# Tuning a minibinder against a Corchorus olitorius leucine-rich repeat protein

The starting design is a 92-residue minibinder that lays its first strand, two helices and C-terminal tail against the target, a leucine-rich repeat-containing N-terminal plant-type domain-containing protein from Corchorus olitorius. All structures and binding effects here are computed, not measured.

Target: MATQSNLIVSLWYANLLLVGCFSTFVTGITMKGEETDREALLAIKSQIRHDPLGVTNSWNNSVALCRWEGIICGRRHQRVTMLDLSHKRLTSTLSPYVGNLSFLRYIDLGDNSFHGFIPPEIGRLSRLQTLVLANNSFGGTIPANLSHCSSLTWFNANRNNLVQNIPIELGDLLKLETLAVAYNNLTGELPTSLGNISTLQHIYLRENHLRGRVPETLGHLKSQSI

Starting binder: MSSRASVLRYPPRPSPDAIEWLAERAAAVNASDGRARLEVDGDRVTISNADGSPALRLRIEDSSVRLRPLPGADDPAVQEVLRQVLADLFDD

In silico complex, binder last:
């Protein structure tokens, strides 16, 4: 008779263990997105060689992620949606881990001393609408993978050290309204594929080494745009 | 967000629900014992210190959000309300 009481107690403990595992599993799922964003931002911080204003001092585990300076999170999901490090006198490269901030809609790194390449991983950001890299020292090419940012409306990389051609793939940015790449070292012809972008209102190309004709399909642009 | 006068350049379009969410936010902020108040009037947002003095103003425009800091803008309570306002405005 005591044997049945011991079995009931054992089954009760087994149920408590299952409940505990479920709570850990649910908590782990909830934290996975935040942890991915935290790791990406810490990788970005690790590339900063000089932060004279101490902007990223708050980027540590003692501060809630969504209270980090320059960081805005979404209303409900608490994922990072905006990264604004503009005008902070930063000296840095841009980590490829920026491509893991999958909820980003807005990036402004303008008016700093960023150098190195625009990482192709930026193309993972399918929600990105605004990318401002203006007034830095980014070199290398405009990555063709930028065309995968299918929500992009505003791209500004004016006043950098970008080289080679404007990729033909940028014609796939069908929501793009502004393409600003003035004051670089870009070469080659303006891709005719940009004529596919019916939303394009402004294009800034001056002070490069581009050659050839502006495609006829871009004749709708205002003179102040070029 | 820095306490400097700044501009969000070409921010995402606000959610169609953002006005409703900001109204809910203002009610919640103003009902709390917090050190900040929130007033929303169309495209104008004012975050005030607890005594009602304005600390930060936002103007929401077609292609920018302009922030105008006033004395008290650096108060952590004001900055927390600013983060919440921006999250409500630009949520998917």
């Amino acid at each position: 008779m005591a044997t049945q009481s011991n079995l009931i107690v054992s089954l009760w403990y087994a149920n408590l263990l299952l409940v505990g595992c479920f709570s850990t599993f649910v908590t782990g799922i909830t934290m996975k997105g935040e942890e991915t964003d935290r790791e990406a931002l810490l990788a970005i911080k690790s590339q900063i060689r000089h932060d004279p204003l101490g902007v990223t001092n708050s980027w540590n585990n003692s501060v809630a992620l969504c209270r980090w300076e320059g960081i805005i999170c979404g209303r409900r999901h608490q994922r990072v949606t905006m990264l604004d490090l503009s005008h902070k006198r930063l000296t840095s490269t841009l980590s490829p881990y920026v491509g893991n901030l999958s909820f980003l809609r807005y990036i402004d790194l303008g008016d700093n001393s960023f150098h190195g390449f625009i990482p192709p991983e930026i193309g993972r950001l399918s929600r990105l609408q605004t990318l401002v890299l203006a007034n830095n020292s980014f070199g290398g090419t405009i990555p063709a993978n930028l065309s995968h940012c299918s929500s992009l409306t505003w791209f500004n990389a004016n006043r950098n050290n970008l080289v080679q051609n404007i990729p033909i793939e940028l014609g796939d940015l069908l929501k793009l309204e502004t393409l600003a790449v003035a004051y670089n070292n870009l070469t080659g012809e303006l891709p005719t594929s940009l004529g596919n972008i019916s939303t394009l209102q402004h294009i800034y190309l001056r002070e490069n080494h581009l050659r050839g004709r502006v495609p006829e399909t871009l004749g709708h642009l205002k003179s102040q745009s070029i | 967000m820095s306490s400097r006068a700044s501009v969000l350049r070409y921010p995402p379009r606000p959610s169609p629900d953002a006005i409703e969410w900001l109204a809910e936010r203002a009610a919640a902020v103003n009902a709390s014992d917090g050190r900040a108040r929130l007033e929303v009037d169309g495209d104008r947002v004012t975050i005030s210190n607890a005594d009602g003095s304005p600390a930060l103003r936002l103007r929401i425009e077609d292609s920018s959000v302009r922030l105008r800091p006033l004395p008290g803008a650096d108060d952590p309570a004001v900055q927390e309300v600013l983060r919440q306002v921006l999250a409500d405005l630009f949520d998917d």

The binder's first strand runs along target Y106 and T130, while its helices and tail surround target I72 and the basic loop containing R75. Each variant is compared with the reference, the best design so far.

## The first strand and second helix

R9Y/D88S is predicted to be severely damaging. Binder R9 pairs with target D108 and D111, and binder D88 with target R75. Neutral replacements cannot keep these salt bridges, which may explain why the variant finds no reliable placement.

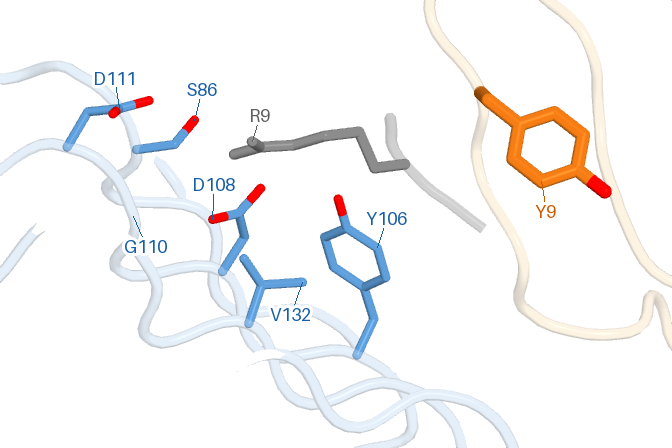
R9Y beside target Y106, D108 and D111, with the old side chain gray, the new one orange and target residues blue. Each close-up shows one of several predicted models, with close polar atoms joined by dashes; the text counts only contacts that most of the models share.

S2G/R83I underperforms badly in silico, leaving the binding mode uncertain. Binder S2 only grazes target K88, while R83 rests against target R67 and I72. Isoleucine removes a like-charge pairing with R67, but also shortens the side chain's reach.

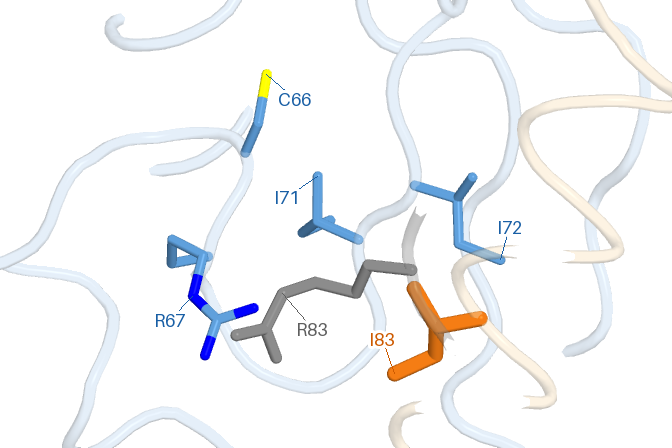
R83I near target C66, R67 and I72.

M1A/R83N is computed to be strongly unfavorable. Alanine trims the methionine that lies against target I72 and D84, and asparagine puts a short polar group at binder position 83. Lost packing at either site could account for the lack of a dependable pose.

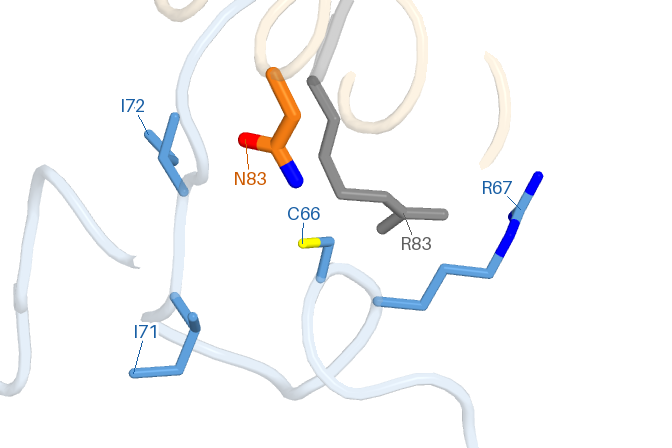
R83N with target R67, I71 and I72.

L86H/F90R underperforms by a wide margin in silico and has no convincing placement. Binder L86 covers target I72, and F90 covers target M82. Polar or charged groups probably suit these greasy partners poorly.

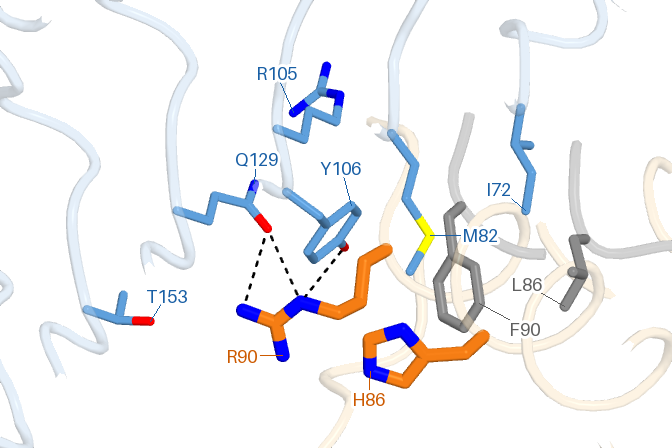
F90R and L86H facing target I72, M82 and R105.

R83L/F90L is predicted to be very damaging, again without a trustworthy pose. Leucine lacks both arginine's reach toward target R67 and the broad ring that meets target M82. Either loss could matter.

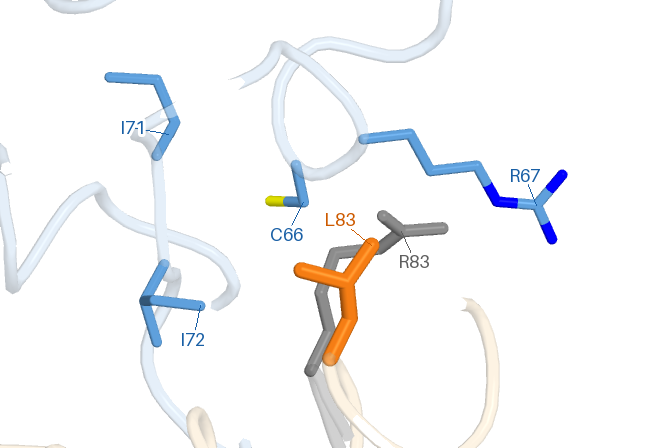
R83L by target R67 and I72, with the variant overlaid on the earlier design's pose.

L86Y/A87S outperforms the starting design in silico and becomes the reference. Tyrosine keeps the contact with target I72. Where alanine only skims the target loop, S87 hydrogen-bonds to the backbone of target C73 and R75. Binder W21 and D91 also reach target R76, and R83 bonds to target C66's backbone. Better loop anchoring is a plausible cause, though neither mutation is tested alone.

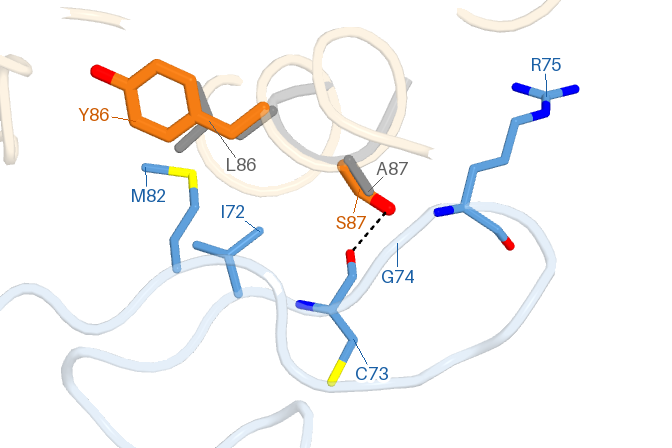
A87S and L86Y along target I72, C73, G74 and R75.

## The loop after the strand, and the tail

P12V/D91S is computed to be favorable, so both mutations carry forward. Valine keeps proline's contacts with target R105 and Y106. Serine gives up aspartate's salt bridge to target R76, but still bonds to target R75's backbone and adds a backbone hydrogen bond to target R105.

The strand also resettles: binder Y10 takes over from L8 against target M82 and Y106, R9 loses its bond to target Y106, and P11 gains one to target T130. This new fit may outweigh the lost charge pair.

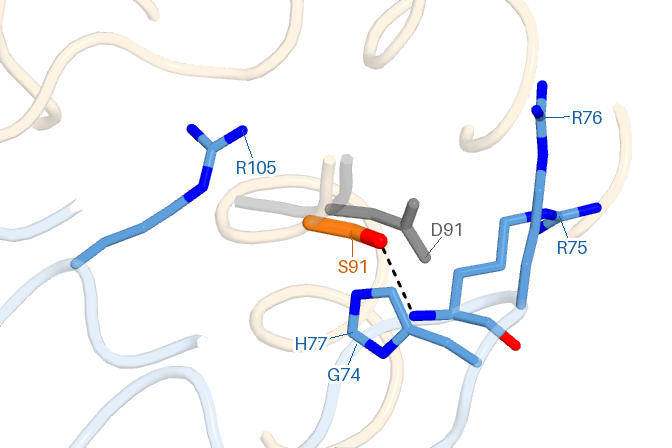
D91S among target G74, R75, R76 and R105.

With P11L/D88E, the binder underperforms heavily in silico. Leucine keeps the backbone bond to target T130 and the contact with target W154, but loses proline's packing against T130. Glutamate pairs with target R75 and R76, yet binder W21 and E24 lose hold of R75, and S87 loses its bond to target C73. The longer acid may disturb this neighborhood.

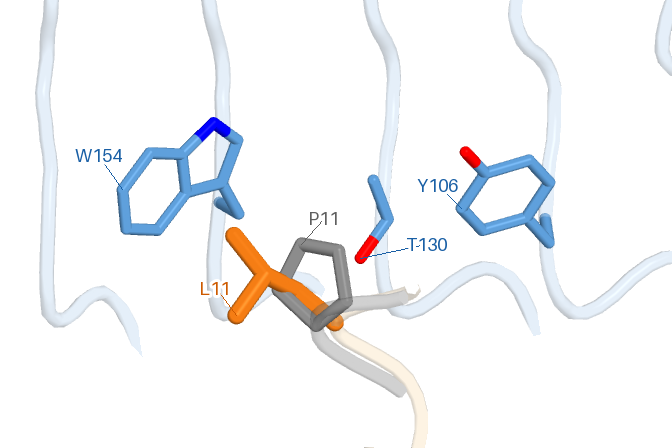
P11L near target Y106, T130 and W154.

Y10M/D88E is predicted to be highly damaging. Methionine touches target Y106 but no longer M82, both of which the tyrosine ring spans. Glutamate keeps the salt bridge to target R75, while binder S87 loses a bond to that residue's backbone. Both D88E variants thus cost S87 a hydrogen bond, suggesting that length matters as well as charge.

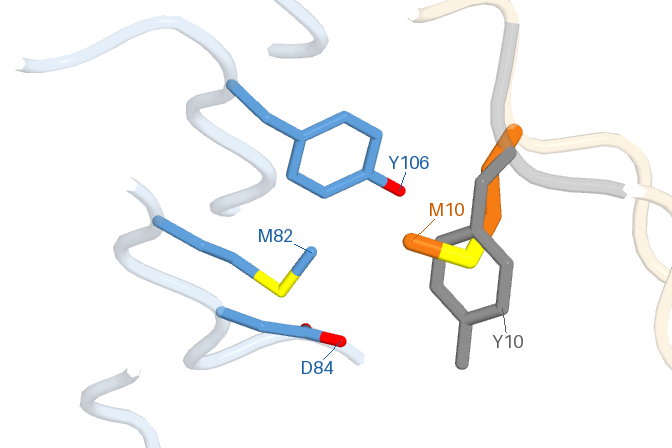
Y10M beside target M82, D84 and Y106.

## Around the target's basic loop

W21L/S91E is computed to be unfavorable. Tryptophan lies against target R75 and R76, whereas leucine reaches only R75. Glutamate makes a salt bridge to R76 but drops serine's contacts with target G74 and R105. The added charge pair apparently cannot repay these losses.

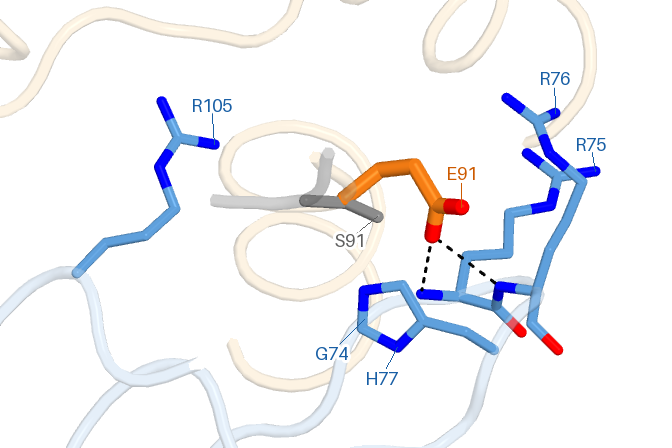
S91E next to target G74, R75, R76 and R105.

S15D/D43N is predicted to be advantageous and becomes the new reference. Binder S15 hardly meets target R105, while aspartate forms a salt bridge with target R76. Binder D17 joins it, and D92 gains contacts with target G74 and R75. Position 43 makes no consistent target contact before or after, so D15 is the likelier contributor, although it is not isolated.

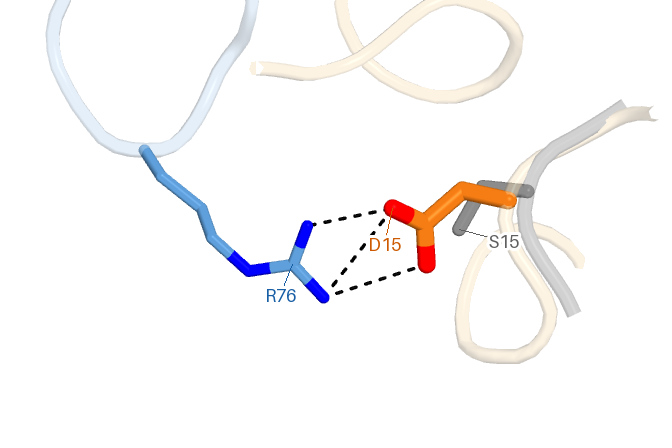
S15D and target R76.

## Across the strand, helices and tail

P11E/F90L underperforms sharply in silico. Glutamate loses proline's packing against target T130, while leucine keeps phenylalanine's contacts with target T81 and M82. Elsewhere, binder Y10 leaves target M82, V12 leaves target R105, and D15 switches from target R76 to R105. A new salt bridge from binder R13 to target E177 does not rescue it. As with P11L, proline's compact rigidity may be missed.

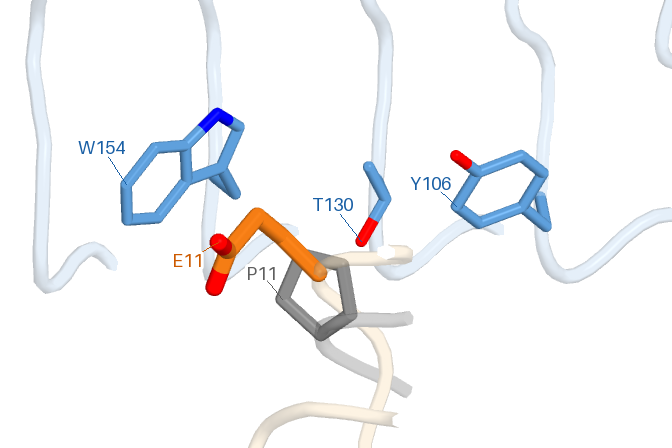
P11E near target Y106, T130 and W154.

R83Q/L89R is computed to be very unfavorable, with no reliable pose. Glutamine removes the like charge near target R67, but R89 adds one where leucine just brushes target R105. Every R83 replacement fares badly, always alongside another mutation, and its contacts do not clearly explain why.

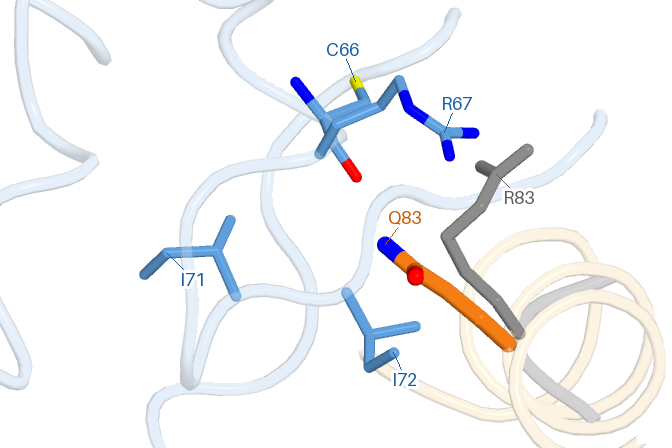
R83Q by target R67 and I72, with the variant superimposed on the earlier design's pose.

Y10W/D92L is predicted to be severely damaging, and its placement is uncertain. Binder D92 hydrogen-bonds to the target backbone from R75 through R79, a role leucine's side chain cannot fill. Tryptophan may also be too bulky for tyrosine's place against target M82 and Y106.

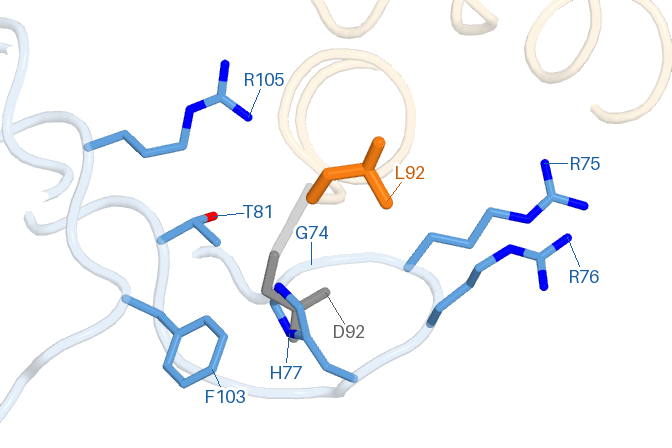
D92L amid target G74, R75, R76, H77 and F103.

E24Q/Y86E underperforms the reference in silico. Glutamine gives up the salt bridge to target R75 and makes only glancing contact. E86 still meets target I72, but a carboxylate is probably a poorer partner than an aromatic ring. Binder S91 also loses its bond to target R75's backbone.

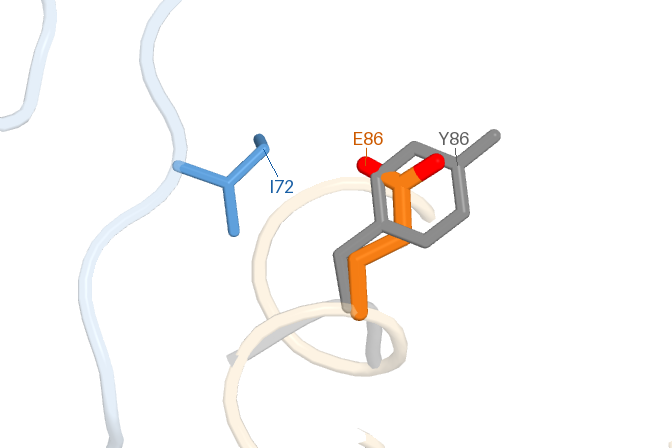
Y86E against target I72.

R13K/D15T is computed to be unfavorable. Lysine preserves the backbone hydrogen bonds to target R105 and Q129. Threonine bonds to R105 instead of pairing with target R76, and the contacts that binder D17 and D92 gained with S15D/D43N disappear. That reversal supports a role for the charge at position 15.

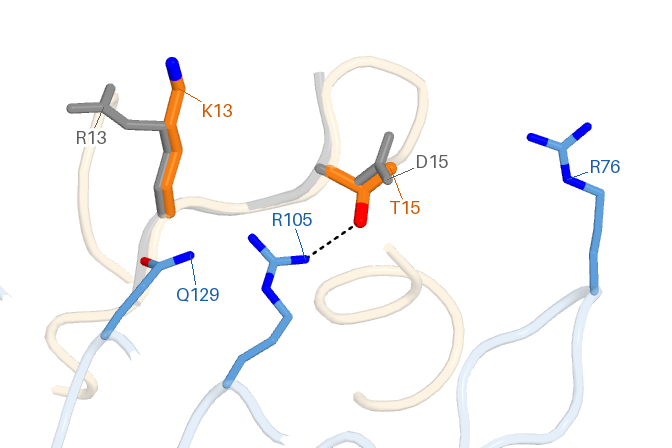
R13K and D15T near target R76, R105 and Q129.

## What this target wants from a binder

The best design carries P12V/S15D/D43N/L86Y/A87S/D91S. It far outperforms the start in silico, with a confidently predicted interface.

Final binder: MSSRASVLRYPVRPDPDAIEWLAERAAAVNASDGRARLEVDGNRVTISNADGSPALRLRIEDSSVRLRPLPGADDPAVQEVLRQVYSDLFSD

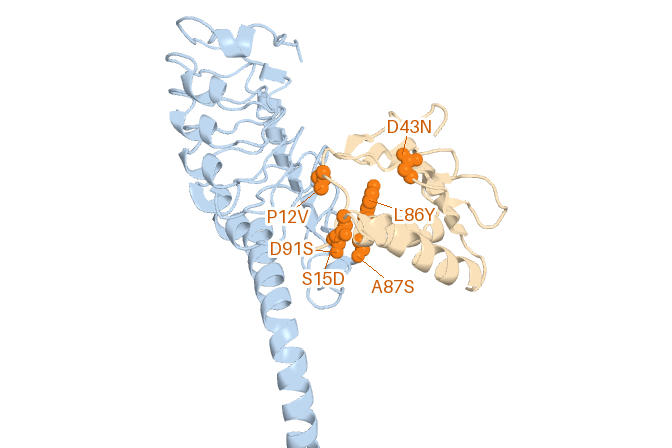
The final complex, with the target pale blue, the binder pale orange and side chains that differ from the start as orange spheres.

The predictions favor well-placed acids around the target's arginines: binder D15 and D17 at R76, E24 and D88 at R75, and E80 at R67. The target's basic loop also offers backbone hydrogen bonds, best met here by short polar side chains at binder S87, S91 and D92.

Aromatic residues suit the packing sites, with binder Y10 and F90 on target M82, Y86 on target I72, and W21 along target R75 and R76. Binder P11 and V12 fit compactly beside target T130, W154 and Y106.

Since the mutations come in pairs, individual preferences remain inferences. The predictions argue against lengthening the side chains at binder 88 and 91, adding charge at the hydrophobic contacts, neutralizing the acids at 15, 24, 88 or 92, and replacing P11 or R83, even though R83 sits near a like charge.